The target was a UPF0033 domain-containing protein from Piscirickettsiaceae.

Target sequence: MEHVDVSGLPCPMPLLKLKQAMARSPEEAQFELWSTDPGSCRDIPAFCAQQGMTCEELVTEQEELYAFRVCRQG

Starting binder sequence: GPDYVDESNPQVREIVRRLRRALGRKLRELRAFVFEDLILVQFIMPPGTDVRRVRRVVRRVLGDREYIFLYVILADGSLKVFILVLPQ

Predicted starting complex, target first:
Amino acid sequence: MEHVDVSGLPCPMPLLKLKQAMARSPEEAQFELWSTDPGSCRDIPAFCAQQGMTCEELVTEQEELYAFRVCRQG
Amino acid sequence: GPDYVDESNPQVREIVRRLRRALGRKLRELRAFVFEDLILVQFIMPPGTDVRRVRRVVRRVLGDREYIFLYVILADGSLKVFILVLPQ
């Protein structure tokens, strides 16, 4: 599993960085993305659905920290 | 969310002006501002909008400037577009 920490970055950096990580690691099936941009809660699931990937929003202990587990199953 | 445009940057103002002219009242949730040396732009178009048409508009608005174009289809079918305008 590859971790992608984009906390502190504005939209659309979370989406861009996830796409870049996936392109760099074509053999990696799972990515965990951390974002502080609330738009990610709409954008990341939508991207995953568009790509035929699974997306699970994870519970975090920090307010305004959003975490997603993305699985490449396409 | 609400619109937000950084009116302090002339290039942001001109890009937004051209986008509003070309895409009109259908354009929603427009956000445009500078982050580091990039201009970041995002907006939503209604369900059924042809992304290829939006790509052509963005190409014309930006001229010969280099940019990254990203999009998603939201749960309600809306097209959300993201543009990262690269430094010249």
């Amino acid at each position: 599993m590859e971790h992608v920490d984009v906390s502190g970055l504005p939209c659309p950096m979370p989406l861009l960085k996830l796409k870049q990580a996936m392109a760099r690691s074509p053999e990696e099936a799972q990515f965990e993305l951390w974002s502080t941009d609330p738009g990610s809660c709409r954008d990341i699931p939508a991207f995953c659905a568009q790509q035929g990937m699974t997306c699970e929003e994870l519970v975090t202990e920090q307010e305004e920290l959003y975490a997603f587990r993305v699985c490449r199953q396409g | 969310g609400p619109d937000y445009v950084d009116e302090s940057n002339p290039q942001v103002r001109e890009i937004v002006r051209r986008l509003r002219r070309a895409l009109g009242r259908k354009l929603r949730e427009l956000r445009a501002f500078v982050f580091e040396d990039l201009i970041l732009v995002q907006f939503i178009m209604p369900p059924g909008t042809d992304v290829r048409r939006v790509r052509r508009v963005v190409r014309r608005v930006l001229g010969d400037r280099e940019y990254i174009f990203l999009y998603v289809i939201l749960a309600d079918g809306s097209l959300k577009v993201f543009i990262l305008v690269l430094p010249q």

Every structure here was a computed model of binder and target, and every outcome a prediction from such models, not a measurement.

The first candidate, L40F/L70Q, was expected to be a weaker binder than the starting design, which remained the template. On the binder's second strand, L40 had rested against target P12, and phenylalanine spread across the target's P10 to M13 stretch. On the third strand, L70 had lain against target L15, L16 and K19, whereas glutamine gave up L15 and hydrogen-bonded to K19. Putting a polar group beside leucines may have been costly, as may the ring's bulk.

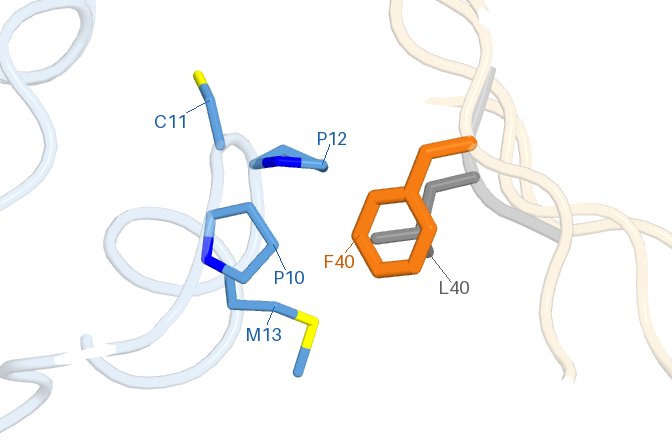
L40F beside target P10, C11, P12 and M13, with the old side chain gray, the new one orange and the target blue. Only one of the repeated predictions is pictured each time, with dashes for its possible hydrogen bonds; the text goes by what most predictions agree on, which may be fewer bonds.

F35W/L84V was expected to help, and became the template. On the binder's first strand, tryptophan kept phenylalanine's contacts with target L9 and P10 and also reached M13, while the smaller valine on the fourth strand still met target P12. Binder L40 gained target P10, and binder I68 gained target L16. Broader nonpolar coverage plausibly explained the gain, though neither replacement was tested alone.

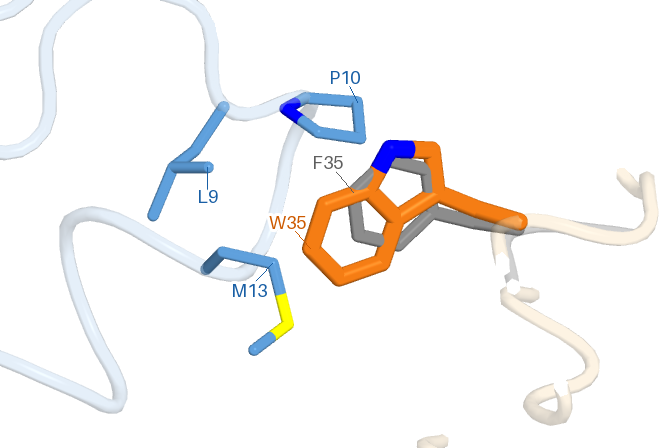
F35W with target L9, P10 and M13.

L40V/F82Y was expected to give a much weaker binder. Valine lost leucine's hold on target P10 and only grazed C11 and P12. On the binder's fourth strand, F82 had touched target C11, P12, L15 and D43; tyrosine added a hydrogen bond to D43 but lost L15, as did binder L70. The new bond apparently could not make up for thinner hydrophobic packing.

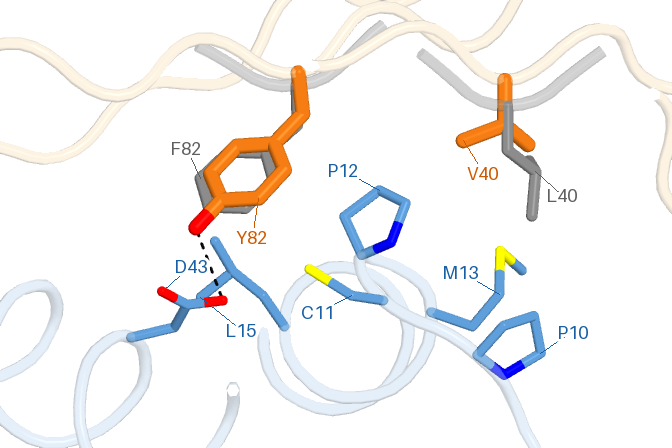
F82Y and L40V with target P10 to M13, L15 and D43.

L40W/I68M was also expected to hurt badly. Tryptophan traded target P10 for M13, methionine only brushed the target L16 that isoleucine had contacted, and binder V84 came away from target P12. The large ring may have been hard to accommodate without loosening its neighbors.

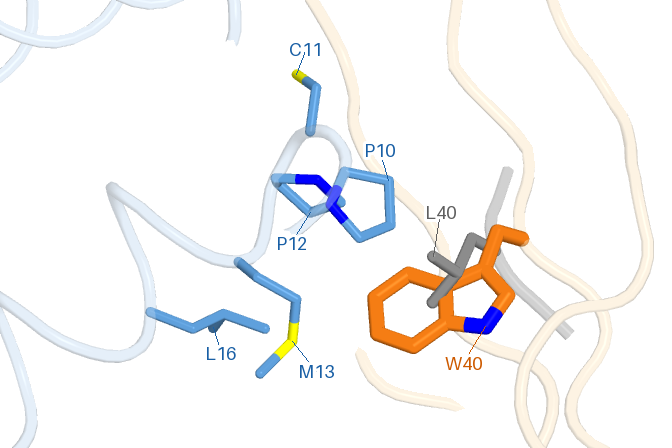
L40W with target P10 to M13 and L16.

With L40E/V72T, a far weaker binder was expected, and the complex could not be modeled reliably. In the template, L40 covered target P10 and P12, and V72 on the third strand met the target's helical A46 and F47. A charge and a hydroxyl were presumably poor partners for these nonpolar surfaces.

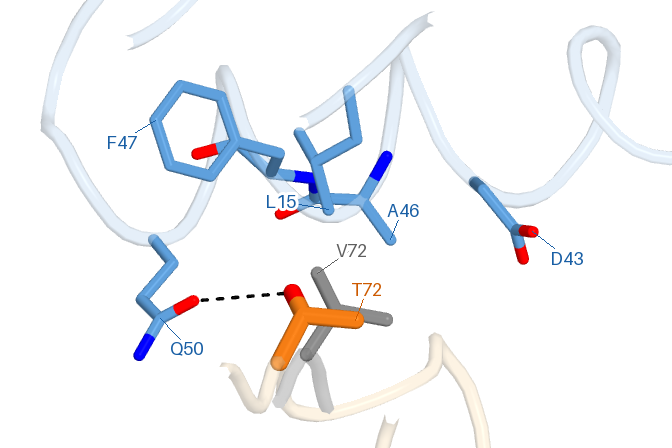
V72T near target D43, A46, F47 and Q50.

L74F/F82M was expected to make a stronger binder and was carried forward as the template. On the third strand, phenylalanine retained leucine's contact with target R42 and added A46. Methionine kept target C11, P12 and L15 but no longer touched D43. Binder L38 and L40 picked up target M13, and binder L70 shifted from target L15 to P12, although the salt bridge from binder E29 to target R42 disappeared. Flexible methionine may have let the sheet settle, or the new ring may have supplied the gain.

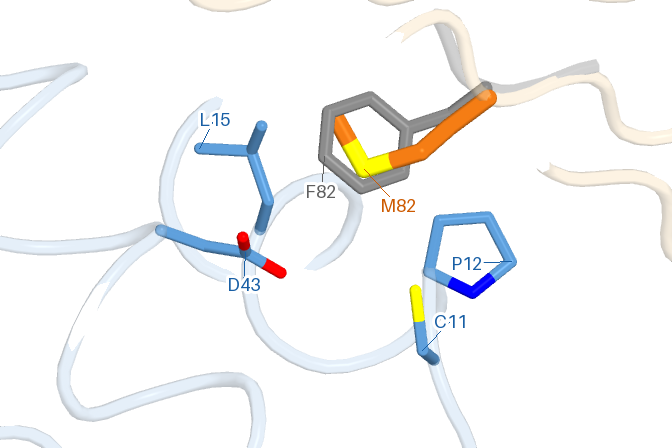
F82M with target C11, P12, L15 and D43.

L40Y/I73T was expected to hurt. Tyrosine added target C11 to leucine's contacts, but binder W35 and L38 lost target M13, and binder I68 lost target L16. Threonine preserved position 73's hydrogen bond to target Q50, which used the binder's backbone. Again, a ring at 40 seemed to gain contact at its neighbors' expense.

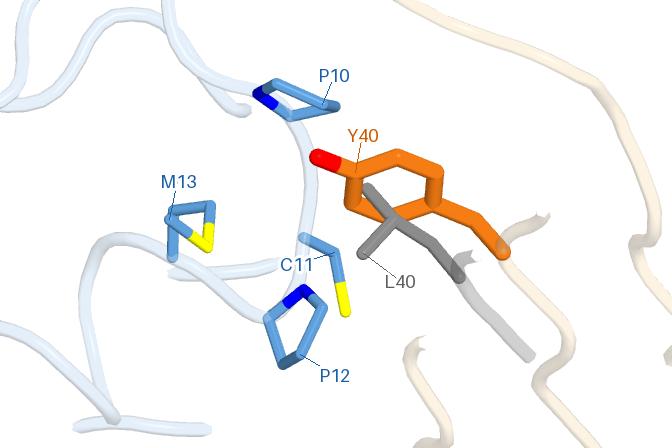
L40Y with target P10, C11, P12 and M13.

A weaker binder was likewise expected from V72A/K80R. Alanine still touched target A46 but fell short of F47. On the fourth strand, K80 had both leaned against target D43 and formed a salt bridge with it, and arginine kept only the bridge. With the charge pairing intact, lost packing was the likelier cause.

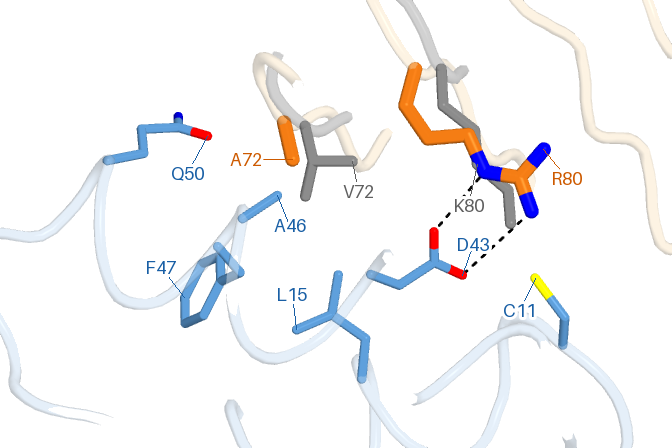
V72A and K80R near target D43, A46 and F47.

A32V/Y71H was expected to make little difference, so the template stayed. Neither alanine nor valine at binder position 32 consistently touched the target. Histidine only skimmed target Q50, where Y71 had made a backbone hydrogen bond, suggesting that this bond mattered little.

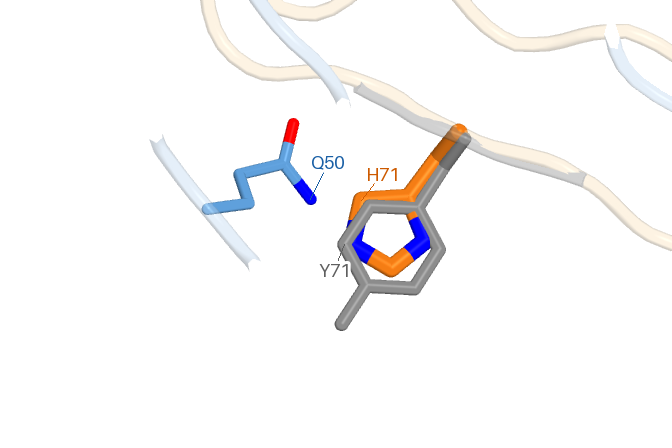
Y71H beside target Q50.

K80E/V84T was expected to hurt severely. Glutamate formed a salt bridge with target R42, but placed a negative charge beside target D43, lysine's former partner. Threonine, similar in shape to valine but polar, made only glancing contact with target P12, and binder L38 and L40 lost target M13. Charge repulsion and looser packing could both have contributed.

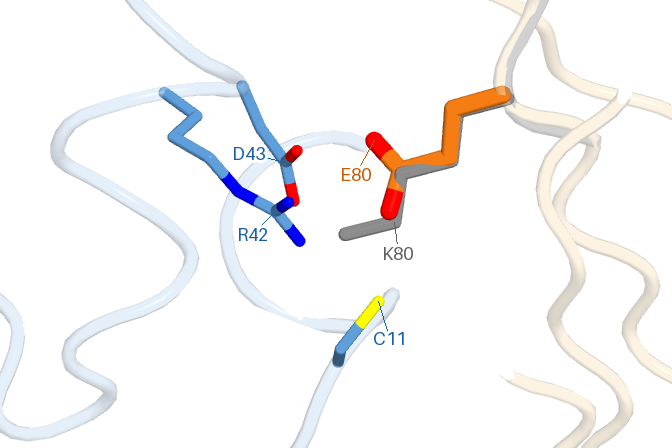
K80E with target C11, R42 and D43.

The F33Y/M82Y candidate was expected to be a much weaker binder. On the first strand, F33 had sat against target P10, which tyrosine scarcely reached. Y82 kept methionine's contacts and hydrogen-bonded to target D43, while binder K80 lost its packing there. Both candidates with tyrosine at 82 showed this exchange, so its hydroxyl may have intruded on the lysine's place.

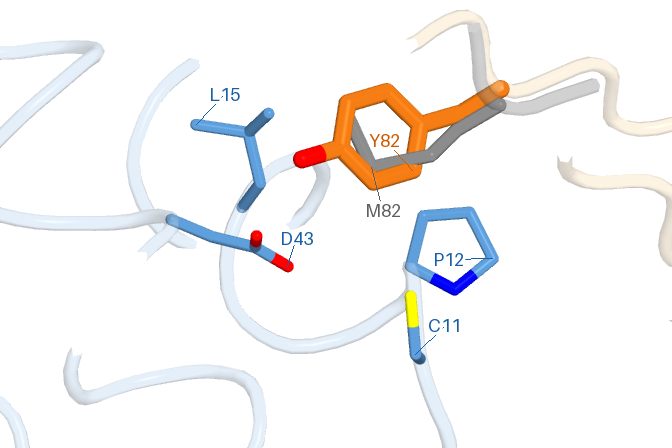
M82Y with target C11, P12, L15 and D43.

F33S/L70W was expected to do considerable harm as well. Serine lost F33's contact with target P10. Tryptophan added target L15 to leucine's P12, L16 and K19, yet binder M82 lost target C11 and binder V84 lost target P12. Uncovering the proline, crowding by tryptophan, or both could have been responsible.

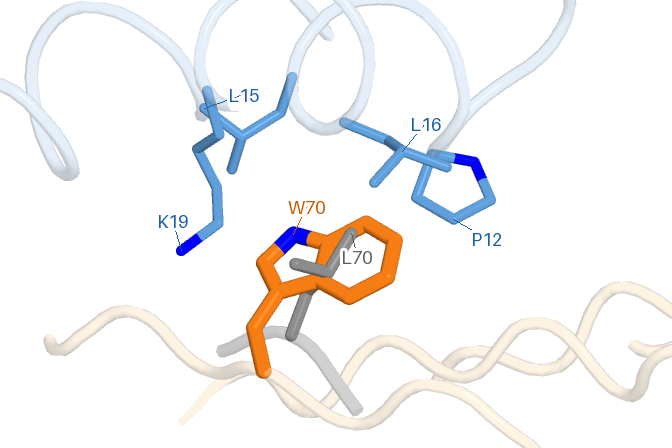
L70W with target P12, L15, L16 and K19.

For L40F/I73V, the expectation was a weaker binder. Valine preserved isoleucine's backbone bond to target Q50, though binder Y71 lost its own. Phenylalanine added target C11, while binder W35 and L38 lost target M13, just as with tyrosine. The repetition pointed toward ring bulk at 40 as the problem.

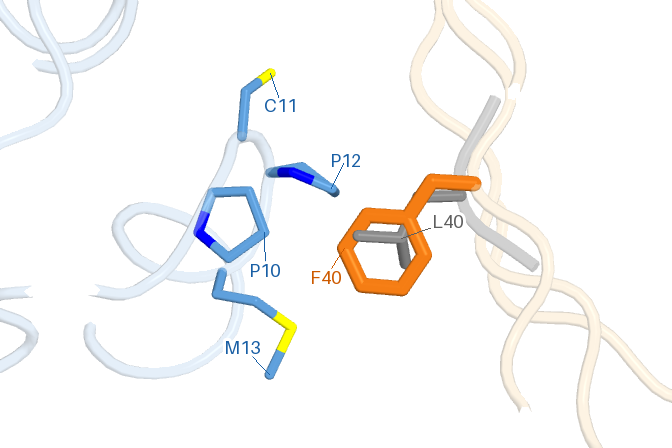
L40F with target P10, C11, P12 and M13.

K80L/M82K was expected to bind far more weakly, and yielded no trustworthy arrangement of the complex. Leucine could not form K80's salt bridge with target D43, and lysine put a charge where M82 had met target C11, P12 and L15. Burying that charge was probably costly.

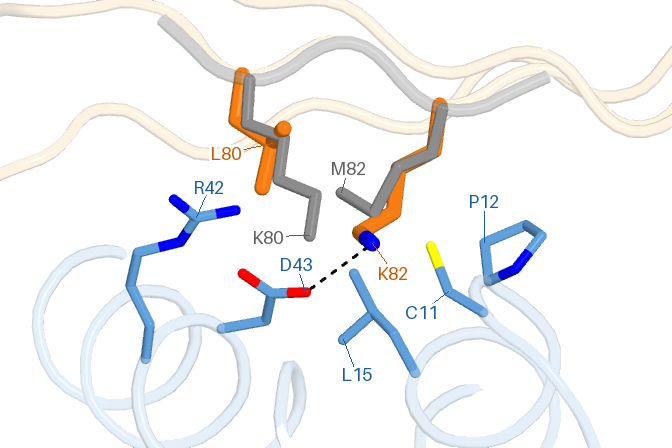
M82K and K80L near target C11, P12, L15 and D43.

L38P/M82R was expected to hurt greatly too, and its placement on the target was equally uncertain. Arginine again brought charge to methionine's nonpolar site. Proline replaced a leucine that had touched target M13 and, lacking a backbone NH, may also have disturbed the binder's second strand.

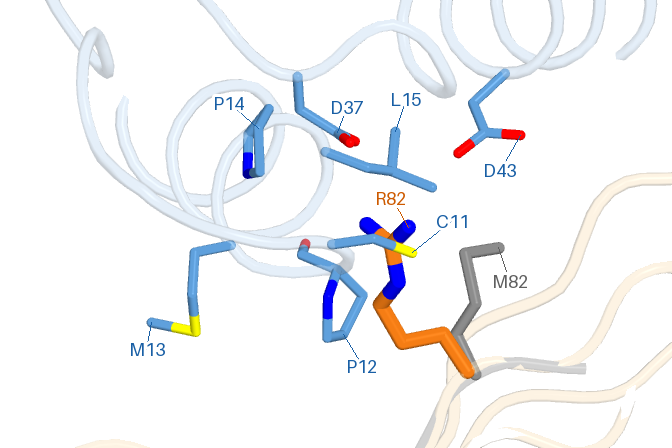
M82R laid onto the earlier design's pose, near target C11, P12, L15 and D43.

A much weaker binder was expected from F74N/K80A. Asparagine kept target R42 but lost the ring's contact with A46, alanine lost lysine's hold on target D43, and binder F33 left target P10. Shortening both side chains probably left this target helix poorly anchored.

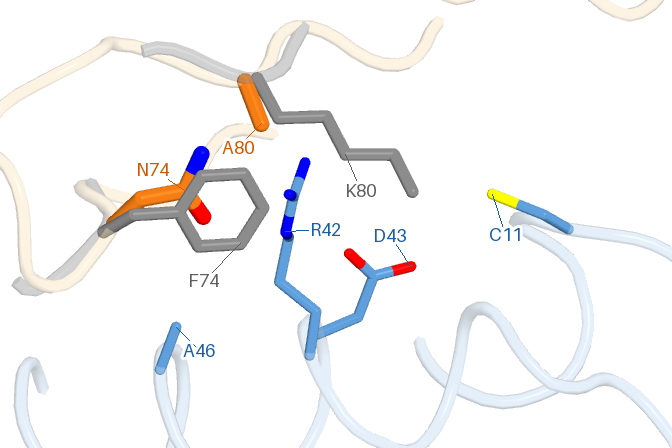
F74N and K80A with target R42, D43 and A46.

P2G/E36R was expected to leave binding about the same, and was not kept. Both positions lay in binder loops without lasting target contact. Glycine added none, and arginine only brushed target L9.

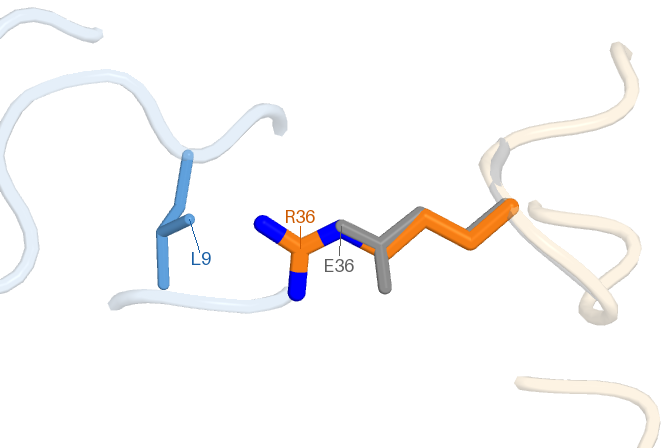
E36R beside target L9.

The best design overall carried F35W/L74F/F82M/L84V. It had a confidently modeled interface and was expected to be a far stronger binder than the starting design.

Final binder sequence: GPDYVDESNPQVREIVRRLRRALGRKLRELRAFVWEDLILVQFIMPPGTDVRRVRRVVRRVLGDREYIFLYVIFADGSLKVMIVVLPQ

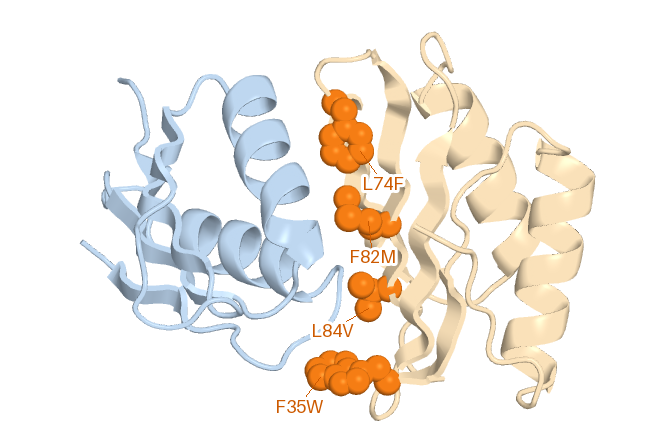
The final complex, with the target pale blue, the binder pale orange and the side chains that differ from the start as orange spheres.

Because replacements came in pairs, preferences at single positions remained inferences. Over the target's L9 to P12 loop and the helix following it, the predictions favored a close-fitting nonpolar surface: aromatic F33 and W35, with aliphatic or flexible L38, L40, I68, L70, M82 and V84 on the binder. Against the target's R42 to Q50 helix, they favored binder V72 and F74 for packing, K80 for pairing with target D43, and a backbone hydrogen bond from position 73 to target Q50.

The predictions disfavored rings or a shorter side chain at binder position 40, tyrosine or a charge at 82, polar groups on the nonpolar face, and every substitute tried for K80. An added hydrogen bond or a larger side chain did not appear to pay when it came with the loss of neighboring packing.